# Reshaping a nanobody against a Meloidogyne CUB domain-containing protein

The target is a CUB domain-containing protein from Meloidogyne, possibly just one domain of it: MKHALEYLTITGTSSEQNELTGTIGNDDFTSREFSSCHWHLQAPQGKLIELEVVRLGSQTSCHEACFYGNVEFKLRADFTRTGIRMCCQSDIPPTGLKLLSETNLVVLSLYTRKGTQTFTLRHRYI

The starting binder is a nanobody (VHH): DVQLQESGGGLVQAGGSLRLSCAASGSSYDAYSMGWWRQAPGKEREFVARIGVGGPAELADSVKGRFTISIDSAENTLALQMNRLKPEDTAVYYCFALLERWYWGQGTQVTVSS

A model of the two together, with the target as the first chain:
């Protein structure tokens, strides 16, 4: 299983947003197993992380039950719980999808076994 | 598993008000986001309003100042107060909840006559 891990410290103020784009796979990629890349976003202790999901996926990622790939957002304090998994741009409001973490730590995971899976989001702490 | 049921739709004259409700069963209050989308005949669905855990409500520009979204924890319901309704607000209104995935209600019809 291919696995990549990124650590990102959120350093902005509550009024600032930073943009993060993640991409995994490519147009010709096919595998029996999921390839994955993970981002650990960490804000200062006592702060929460606000995410604004702007864009998701490619045509190959938007399938029933996200069979070919997805982005997963783990926002709760209990990371053993299933995160939000999504793969379709059509589910994102035009203004973006705003999500709030329960702690100062969020884990984002990007998965694919066919084609490209991508996301664009903005993040800040509050 | 989450099931959502909308109510409160109907026929109203322009300038009037309606209050939509969305009753949720299951673990819906663990949702990251809840809200409303609407769809008029022959048009793409349109975002209306959402509210999230700990976050402020967000409304589409077309309904700001007229609609209010809230959660009634005593009745375990999501509500959309719609004031100063216009014929352009005519649509089927769908409740949604975002947990590990999107859950949608069956919709309730709102018709605003001129």
């Amino acid at each position: 299983m291919k696995h990549a891990l990124e650590y990102l410290t959120i350093t902005g103020t509550s009024s600032e947003q930073n943009e993060l784009t993640g991409t995994i796979g490519n147009d010709d990629f096919t595998s029996r197993e999921f390839s994955s890349c993970h981002w650990h976003l960490q804000a200062p202790q006592g702060k929460l992380i606000e995410l604004e999901v702007v864009r998701l996926g490619s045509q190959t990622s938007c399938h029933e039950a996200c069979f070919y790939g997805n982005v997963e957002f783990k926002l709760r304090a209990d990371f053993t719980r299933t995160g939000i998994r999504m793969c379709c741009q059509s589910d994102i409001p035009p203004t973006g999808l705003k999500l709030l973490s329960e702690t100062n730590l969020v884990v984002l995971s990007l998965y694919t076994r066919k084609g490209t899976q991508t996301f664009t989001l903005r993040h800040r702490y509050i | 598993d989450v099931q959502l049921q909308e109510s409160g739709g109907g026929l109203v004259q322009a300038g009037g008000s309606l209050r939509l409700s969305c009753a949720a069963s299951g673990s819906s209050y663990d949702a990251y986001s809840m809200g409303w989308w609407r769809q008029a005949p022959g048009k793409e669905r349109e975002f209306v309003a959402r509210i999230g855990v700990g976050g402020p409500a967000e409304l589409a520009d077309s309904v700001k100042g007229r609609f209010t979204i809230s959660i009634d924890s005593a009745e375990n319901t999501l509500a959309l107060q719609m004031n100063r309704l216009k014929p352009e607000d005519t649509a089927v209104y769908y409740c949604f909840a975002l947990l590990e995935r999107w859950y949608w209600g069956q919709g309730t019809q709102v018709t605003v006559s001129s």

The site combines two stretches of target strand, Ile84–Arg85 and Leu97–Leu100, with helical Asp91 and loops carrying Leu75, Arg76, Arg81, Pro93, Thr95 and Glu102. At the outset, the binder's CDR1 meets the region around target Arg76, CDR2 reaches Thr95 and Lys98, and CDR3 runs from Ile84 and Arg85 to Asp91 and Leu97. Framework residues lie against target Pro93.

Every complex here is a computed model, and every binding outcome is a prediction drawn from it, not a measurement. Numbering is sequential along each chain and follows no antibody scheme. All changes are in the binder, and each trial is compared with the parent, the best design so far, which is replaced only when a variant improves on it.

## Trial 1: p.Leu99Met and p.Trp102Ser

The calculation strongly disfavors p.Leu99Met with p.Trp102Ser. In the parent's CDR3, Leu99 only grazes target Ile84, while Trp102 rests against target Asp91 and Leu97. The variant cannot be placed reliably, so its contacts are unknown. Losing the broad indole surface is the likelier cost, though this pair cannot separate the changes.

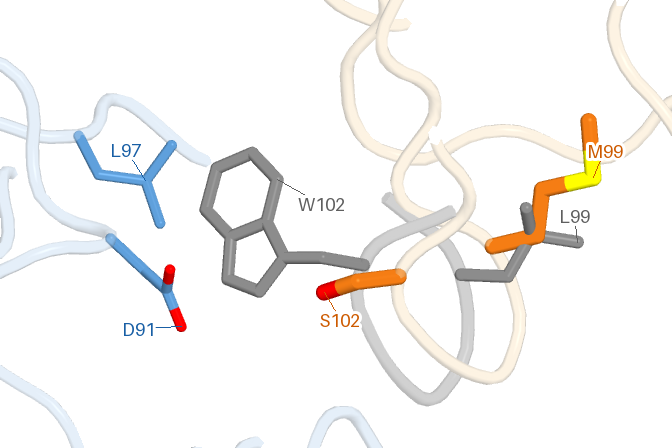
Binder p.Trp102Ser and p.Leu99Met, laid onto the parent's pose near Asp91 and Leu97, with old side chains gray, new ones orange and target residues blue. The close-ups each come from a single predicted structure, whose polar contacts are dashed; a bond that most other predictions lack is treated as absent in the text.

## Trial 2: p.Tyr32Met and p.Arg101Leu

With p.Tyr32Met and p.Arg101Leu, the nanobody is far less likely to bind, by the model. Tyr32 in CDR1 lies against target Leu75, Arg76 and Ile84 and hydrogen-bonds to Arg76, whereas Arg101 in CDR3 just brushes target Arg85. No dependable arrangement emerges. Methionine lacks both the ring and the hydroxyl, which may matter on this partly polar patch.

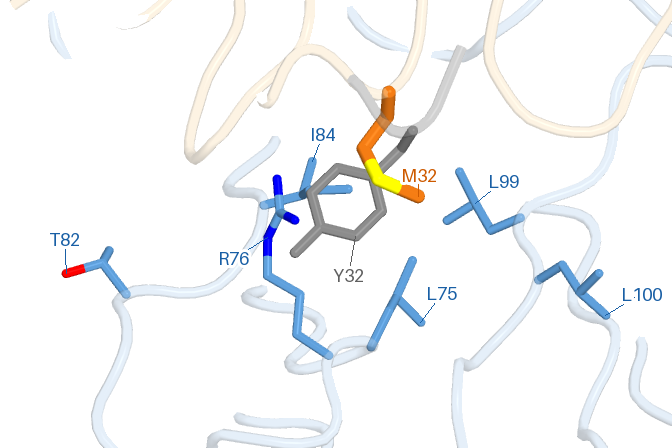
Binder p.Tyr32Met near target Leu75, Arg76 and Ile84.

## Trial 3: p.Gly54Glu and p.Leu98Val

Combining p.Gly54Glu and p.Leu98Val is heavily disfavored by the calculation. Gly54 in CDR2 has only a glancing contact with target Leu100, but Leu98 in CDR3 nestles against target Ile84 and Met86. The variant's position is uncertain. Valine may be too short for that hydrophobic patch, and the added acid could carry its own penalty.

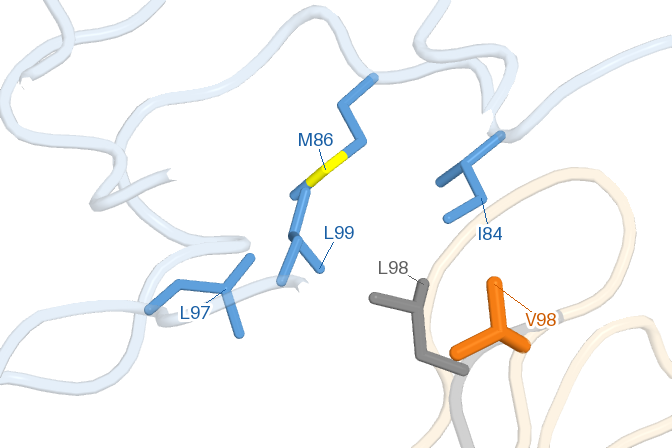
Binder p.Leu98Val among target Ile84, Met86, Leu97 and Leu99.

## Trial 4: p.Leu98Thr and p.Arg101His

The pair p.Leu98Thr and p.Arg101His makes binding much less likely in the model, which again finds no convincing complex. Threonine would offer target Ile84 and Met86 a shorter, more polar partner than leucine. That seems a larger disturbance than replacing binder Arg101, at the fringe of target Arg85, but neither change is tested alone.

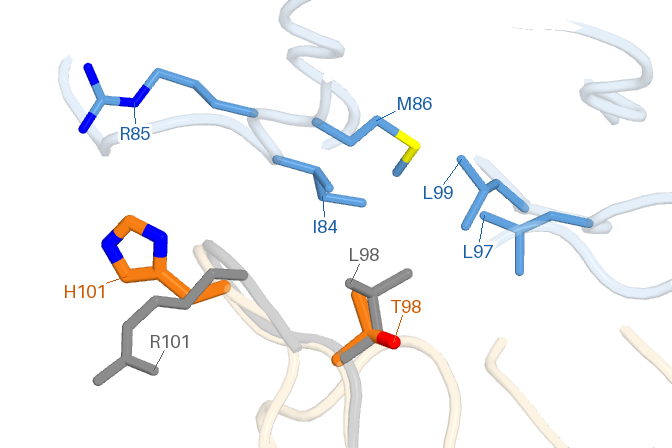
Binder p.Leu98Thr and p.Arg101His, laid onto the parent's pose near target Ile84, Arg85 and Met86.

## Trial 5: p.Glu58Trp

On its own, p.Glu58Trp is disfavored by the calculation. The parent's CDR2 glutamate hydrogen-bonds to target Thr95. Tryptophan cannot accept that bond as a carboxylate does, and it needs much more room. Either could explain the result, but the complex is too uncertain to tell.

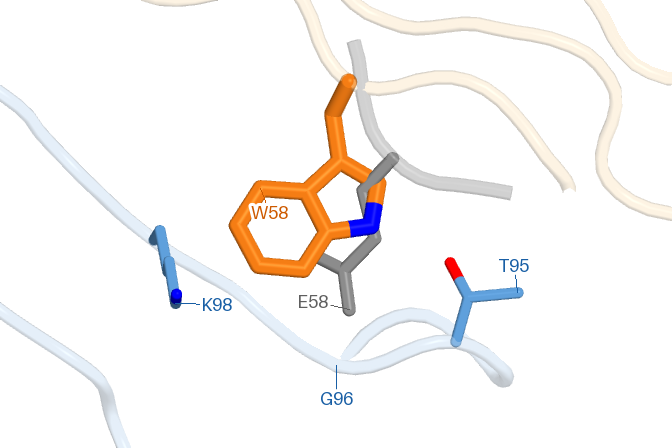
Binder p.Glu58Trp near target Thr95, Gly96 and Lys98.

## Trial 6: p.Ala31Thr and p.Tyr32Ile

By the model, a design carrying p.Ala31Thr and p.Tyr32Ile is far less likely to bind. Binder Ala31 only skims target Arg76, while Tyr32 supplies both packing and a hydrogen bond there. No trustworthy structure results. Isoleucine cannot make that side-chain bond, and adjacent β-branched residues might also constrain CDR1.

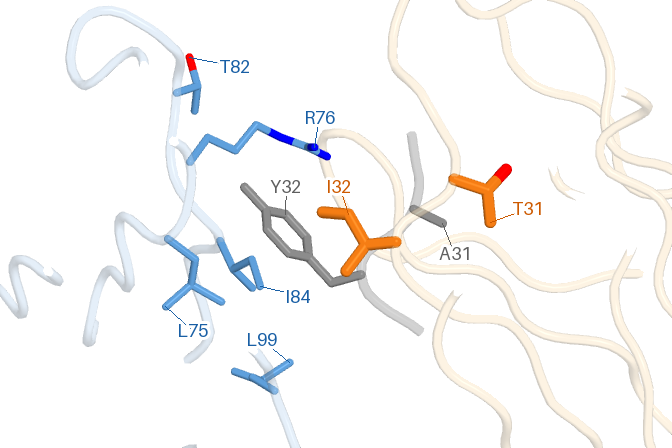
Binder p.Tyr32Ile and p.Ala31Thr, laid onto the parent's pose near target Leu75, Arg76 and Ile84.

## Trial 7: p.Trp102Ser

Taken alone, p.Trp102Ser is strongly disfavored by the calculation, and the binder has no well-defined placement. This change is therefore enough to account for trial 1. In this parent, the indole's contact with target Asp91 and Leu97 appears to be support that the rest of the interface cannot spare.

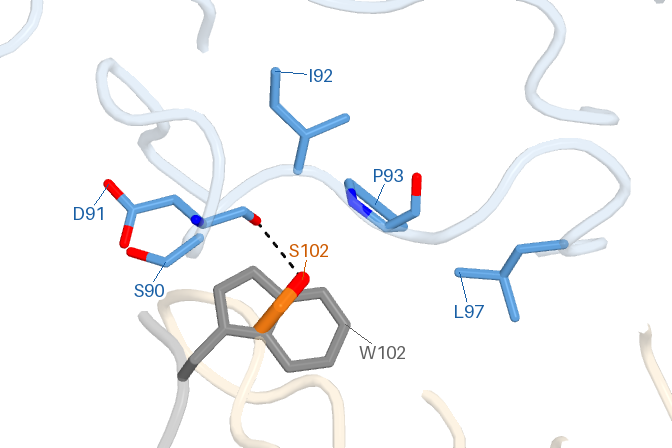
Binder p.Trp102Ser near target Asp91, Pro93 and Leu97.

## Trial 8: p.Tyr32Ile and p.Leu99Met

Together, p.Tyr32Ile and p.Leu99Met leave the nanobody less likely to bind, by the model. Binder Ile32 still meets target Leu75 and Arg76, but loses Ile84 and the hydrogen bond. Met99 grazes target Ile84 just as leucine does.

The binder also moves. Its Arg45 and Phe47 reach target Pro94 and Leu97 respectively, its Trp37 leaves Pro93, and its Glu58 approaches the similarly charged target Glu50. Hydrophobic bulk at position 32 seems an incomplete substitute for a polar ring.

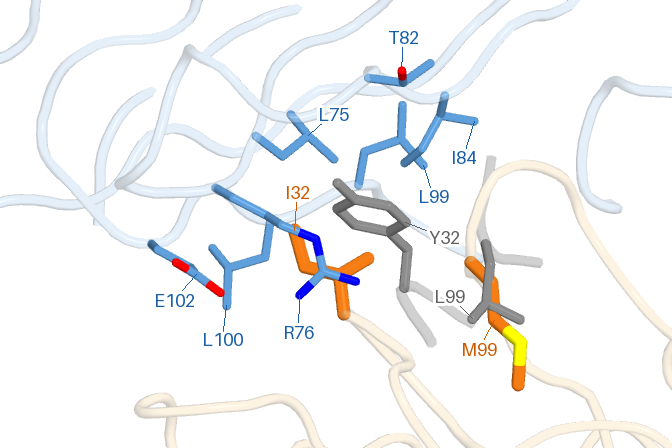
Binder p.Tyr32Ile and p.Leu99Met, with target Leu75, Arg76 and Ile84.

## Trial 9: p.Leu98Ile and p.Leu99Ala

The calculation disfavors p.Leu98Ile with p.Leu99Ala, and leaves their contacts unresolved. Isoleucine matches leucine in size but branches nearer the backbone, so it may fit target Ile84 and Met86 less well. Alanine trims a side chain that has little target contact but could help shape CDR3. The starting design remains the parent.

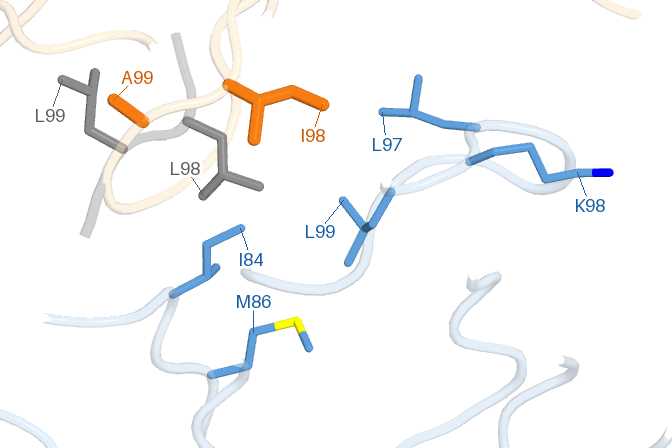
Binder p.Leu98Ile and p.Leu99Ala near target Ile84, Met86 and Leu97.

## Trial 10: p.Tyr32His and p.Val53Arg

The combination of p.Tyr32His and p.Val53Arg is favored by the calculation and becomes the parent. Binder His32, another polar ring, preserves the contacts with target Leu75, Arg76 and Ile84, including the hydrogen bond to Arg76.

In CDR2, a valine that hardly reaches target Leu100 gives way to an arginine that forms a salt bridge with target Glu102, despite sitting near the positive Arg76. That bridge is a plausible source of the gain, although the changes are not separated.

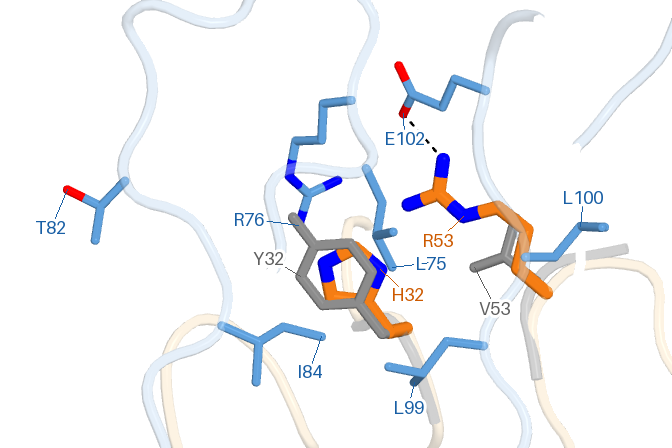
Binder p.Tyr32His and p.Val53Arg, with target Leu75, Arg76, Ile84 and Glu102.

## Trial 11: p.Glu58Gln and p.Leu98Asn

Binding becomes far less likely, by the model, with p.Glu58Gln and p.Leu98Asn. In this parent, Glu58 only brushes target Thr95, while Leu98 sits against target Ile84, Met86 and Leu97. The variant yields no reliable complex. Burying an amide among those nonpolar side chains would be costly, making position 98 the stronger suspect.

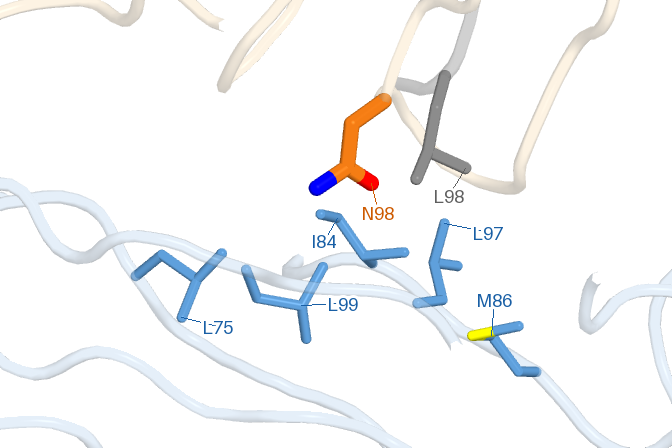
Binder p.Leu98Asn among target Ile84, Met86 and Leu97.

## Trial 12: p.Gly52Tyr

The single change p.Gly52Tyr makes the nanobody more likely to bind, by the model, and is carried forward. Glycine at this CDR2 position has no consistent partner, whereas tyrosine lies against target Leu99 and Leu100, probably burying hydrophobic strand surface that was underused.

The binder resettles as well. Its His32 gives up packing against target Arg76, meets target Leu99 and hydrogen-bonds to the backbone of Leu100. Its Arg53 now leans on Arg76, and its Asp30 moves clear of the negative target Glu102. The benefit may include these adjustments.

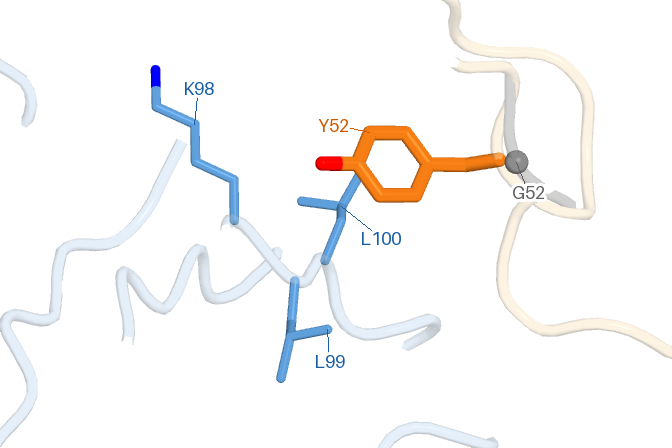
Binder p.Gly52Tyr by target Lys98, Leu99 and Leu100, with the old binder laid onto the new pose.

## Trial 13: p.Glu100Asp

The calculation is essentially indifferent to p.Glu100Asp, so the parent stays. This CDR3 residue hydrogen-bonds to target Arg85 from main chain to main chain. Shortening the acidic side chain leaves that bond intact, which fits the unchanged outcome.

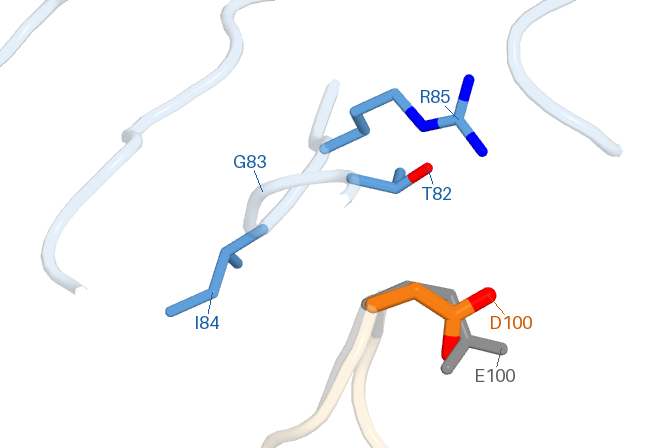
Binder p.Glu100Asp beside target Gly83, Ile84 and Arg85.

## Trial 14: p.Arg53Glu and p.Leu99Val

Introducing p.Arg53Glu and p.Leu99Val is sharply disfavored by the calculation. Binder Glu53 forms a salt bridge with target Arg76, but now faces target Glu102 with the same charge. Meanwhile binder Asp30 loses its own bridge to Arg76, and Trp102 loses contact with target Met86. Val99 still just grazes target Ile84.

The new acid seems to compete for an arginine that is already paired while adding repulsion, though valine may contribute too.

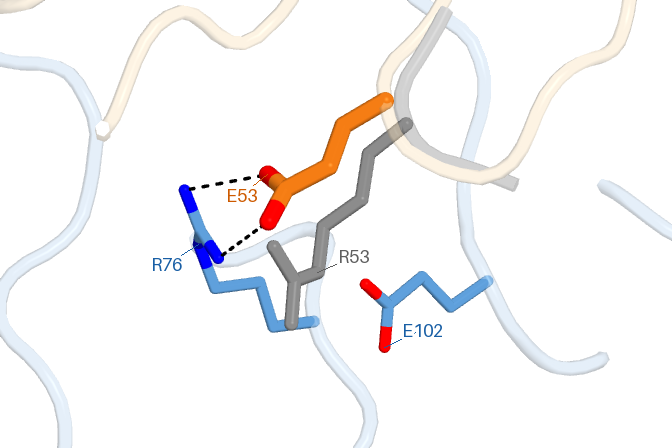
Binder p.Arg53Glu with target Arg76 and Glu102.

## Trial 15: p.Gly54Leu and p.Trp102Ser

With p.Gly54Leu and p.Trp102Ser, the design is more likely to bind, by the model, and both changes pass into the parent. Binder Leu54 rests against target Glu102, where glycine has no lasting contact. Ser102 gives up the indole's packing against target Met86, Asp91 and Leu97, but keeps a hydrogen bond to the Asp91 backbone. Elsewhere, binder His32, Arg50 and Phe96 gain contact with target Leu100, Lys98 and Leu97, respectively.

The same serine is very costly in trial 7. Perhaps the expanded CDR2 interface now makes tryptophan dispensable, but nothing shows that serine itself helps.

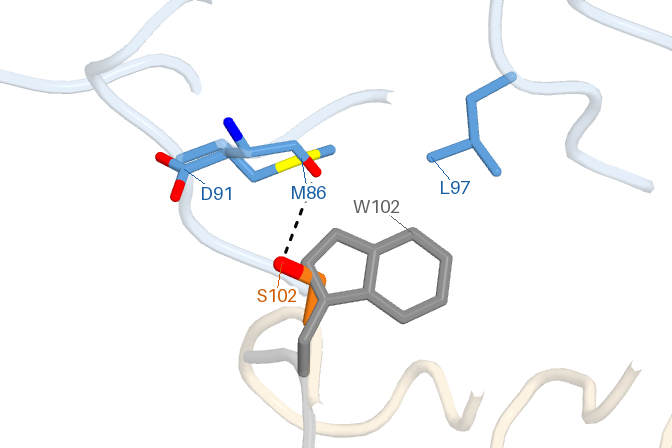
Binder p.Trp102Ser near target Met86, Asp91 and Leu97.

## Trial 16: p.Tyr52Leu and p.Glu100His

The model rates binding much less likely after p.Tyr52Leu and p.Glu100His. Binder Leu52 reaches target Leu100 but no longer Leu99, and binder His32 and Pro56 both lose Leu100. Binder Glu58 moves away from target Glu50, evidently too little to compensate.

His100 keeps the main-chain bond to target Arg85, so the contacts point toward the missing tyrosine ring. A cost from replacing the acid at position 100 cannot be excluded.

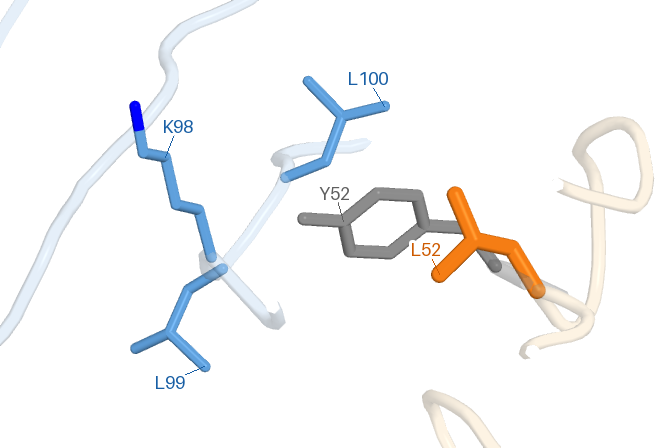
Binder p.Tyr52Leu by target Lys98, Leu99 and Leu100.

## Trial 17: p.Leu99Met and p.Glu100Asp

Pairing p.Leu99Met with p.Glu100Asp leaves the predicted likelihood of binding about the same, and neither is kept. Binder Met99 remains at the margin of target Ile84, and Asp100 retains the backbone bond to target Arg85. These conservative replacements apparently alter little that the target sees.

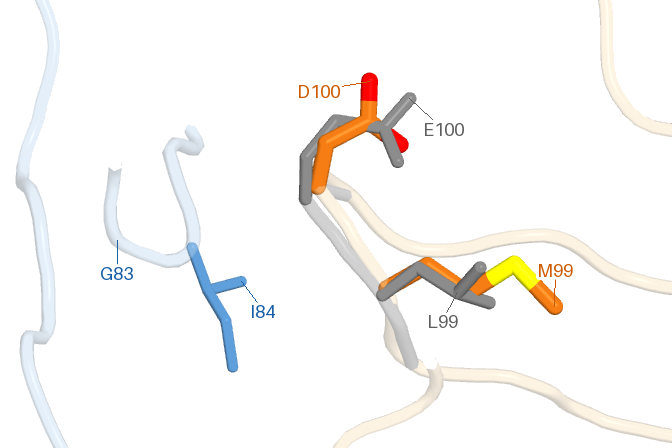
Binder p.Glu100Asp and p.Leu99Met near target Gly83 and Ile84.

## Trial 18: p.Leu54Arg and p.Glu100Asp

The calculation neither favors nor disfavors p.Leu54Arg with p.Glu100Asp, and the parent stands. Binder Arg54 keeps the packing against target Glu102 and adds a salt bridge, while Asp100 holds the backbone bond to target Arg85. Binder His32, however, loses its packing against target Leu100. That loss may offset the bridge, or Glu102, already paired with binder Arg53, may have little more to offer.

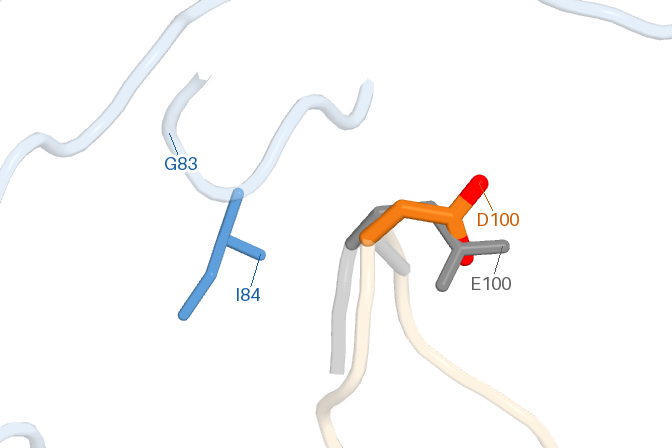
Binder p.Glu100Asp near target Gly83 and Ile84.

## The resulting design

The best design is the one from trial 15: DVQLQESGGGLVQAGGSLRLSCAASGSSYDAHSMGWWRQAPGKEREFVARIYRLGPAELADSVKGRFTISIDSAENTLALQMNRLKPEDTAVYYCFALLERSYWGQGTQVTVSS

It carries p.Tyr32His, p.Gly52Tyr, p.Val53Arg, p.Gly54Leu and p.Trp102Ser. By the model, it is far more likely to bind than the starting nanobody, and its interface is predicted with confidence.

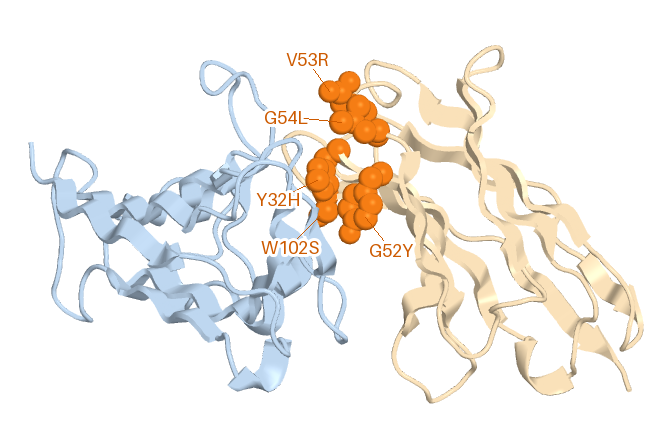
The whole final complex, with the target pale blue, the binder pale orange and side chains that differ from the start as orange spheres.

## What this target wants from a binder

The predictions favor covering the target's hydrophobic strands. The clearest case is binder Tyr52 across target Leu99 and Leu100, the only gain isolated to a single change. Binder Leu98, against target Ile84 and Leu97, also looks worth keeping: every variant with a shorter, β-branched or polar residue there is disfavored, though each carries a second change. At position 32, the favored designs have a ring that can hydrogen-bond near target Leu75 and Ile84.

Around the charged loops, the predictions favor binder Asp30 facing target Arg76 and Arg81, and binder Arg53 facing target Glu102. Position 54 accommodates leucine or arginine about equally. Position 100 bonds to target Arg85 through its backbone and accepts either acid, while peripheral position 99 tolerates methionine. Framework Trp37 and Trp104 cover target Pro93 but are untested.

The calculations argue against tryptophan at 58 and, less directly, against acids at 53 or 54 and aliphatic residues at 32 or 52. They also discourage shrinking binder Trp102 in isolation: serine is accepted there only in a design whose CDR2 has gained a broader hold on the target.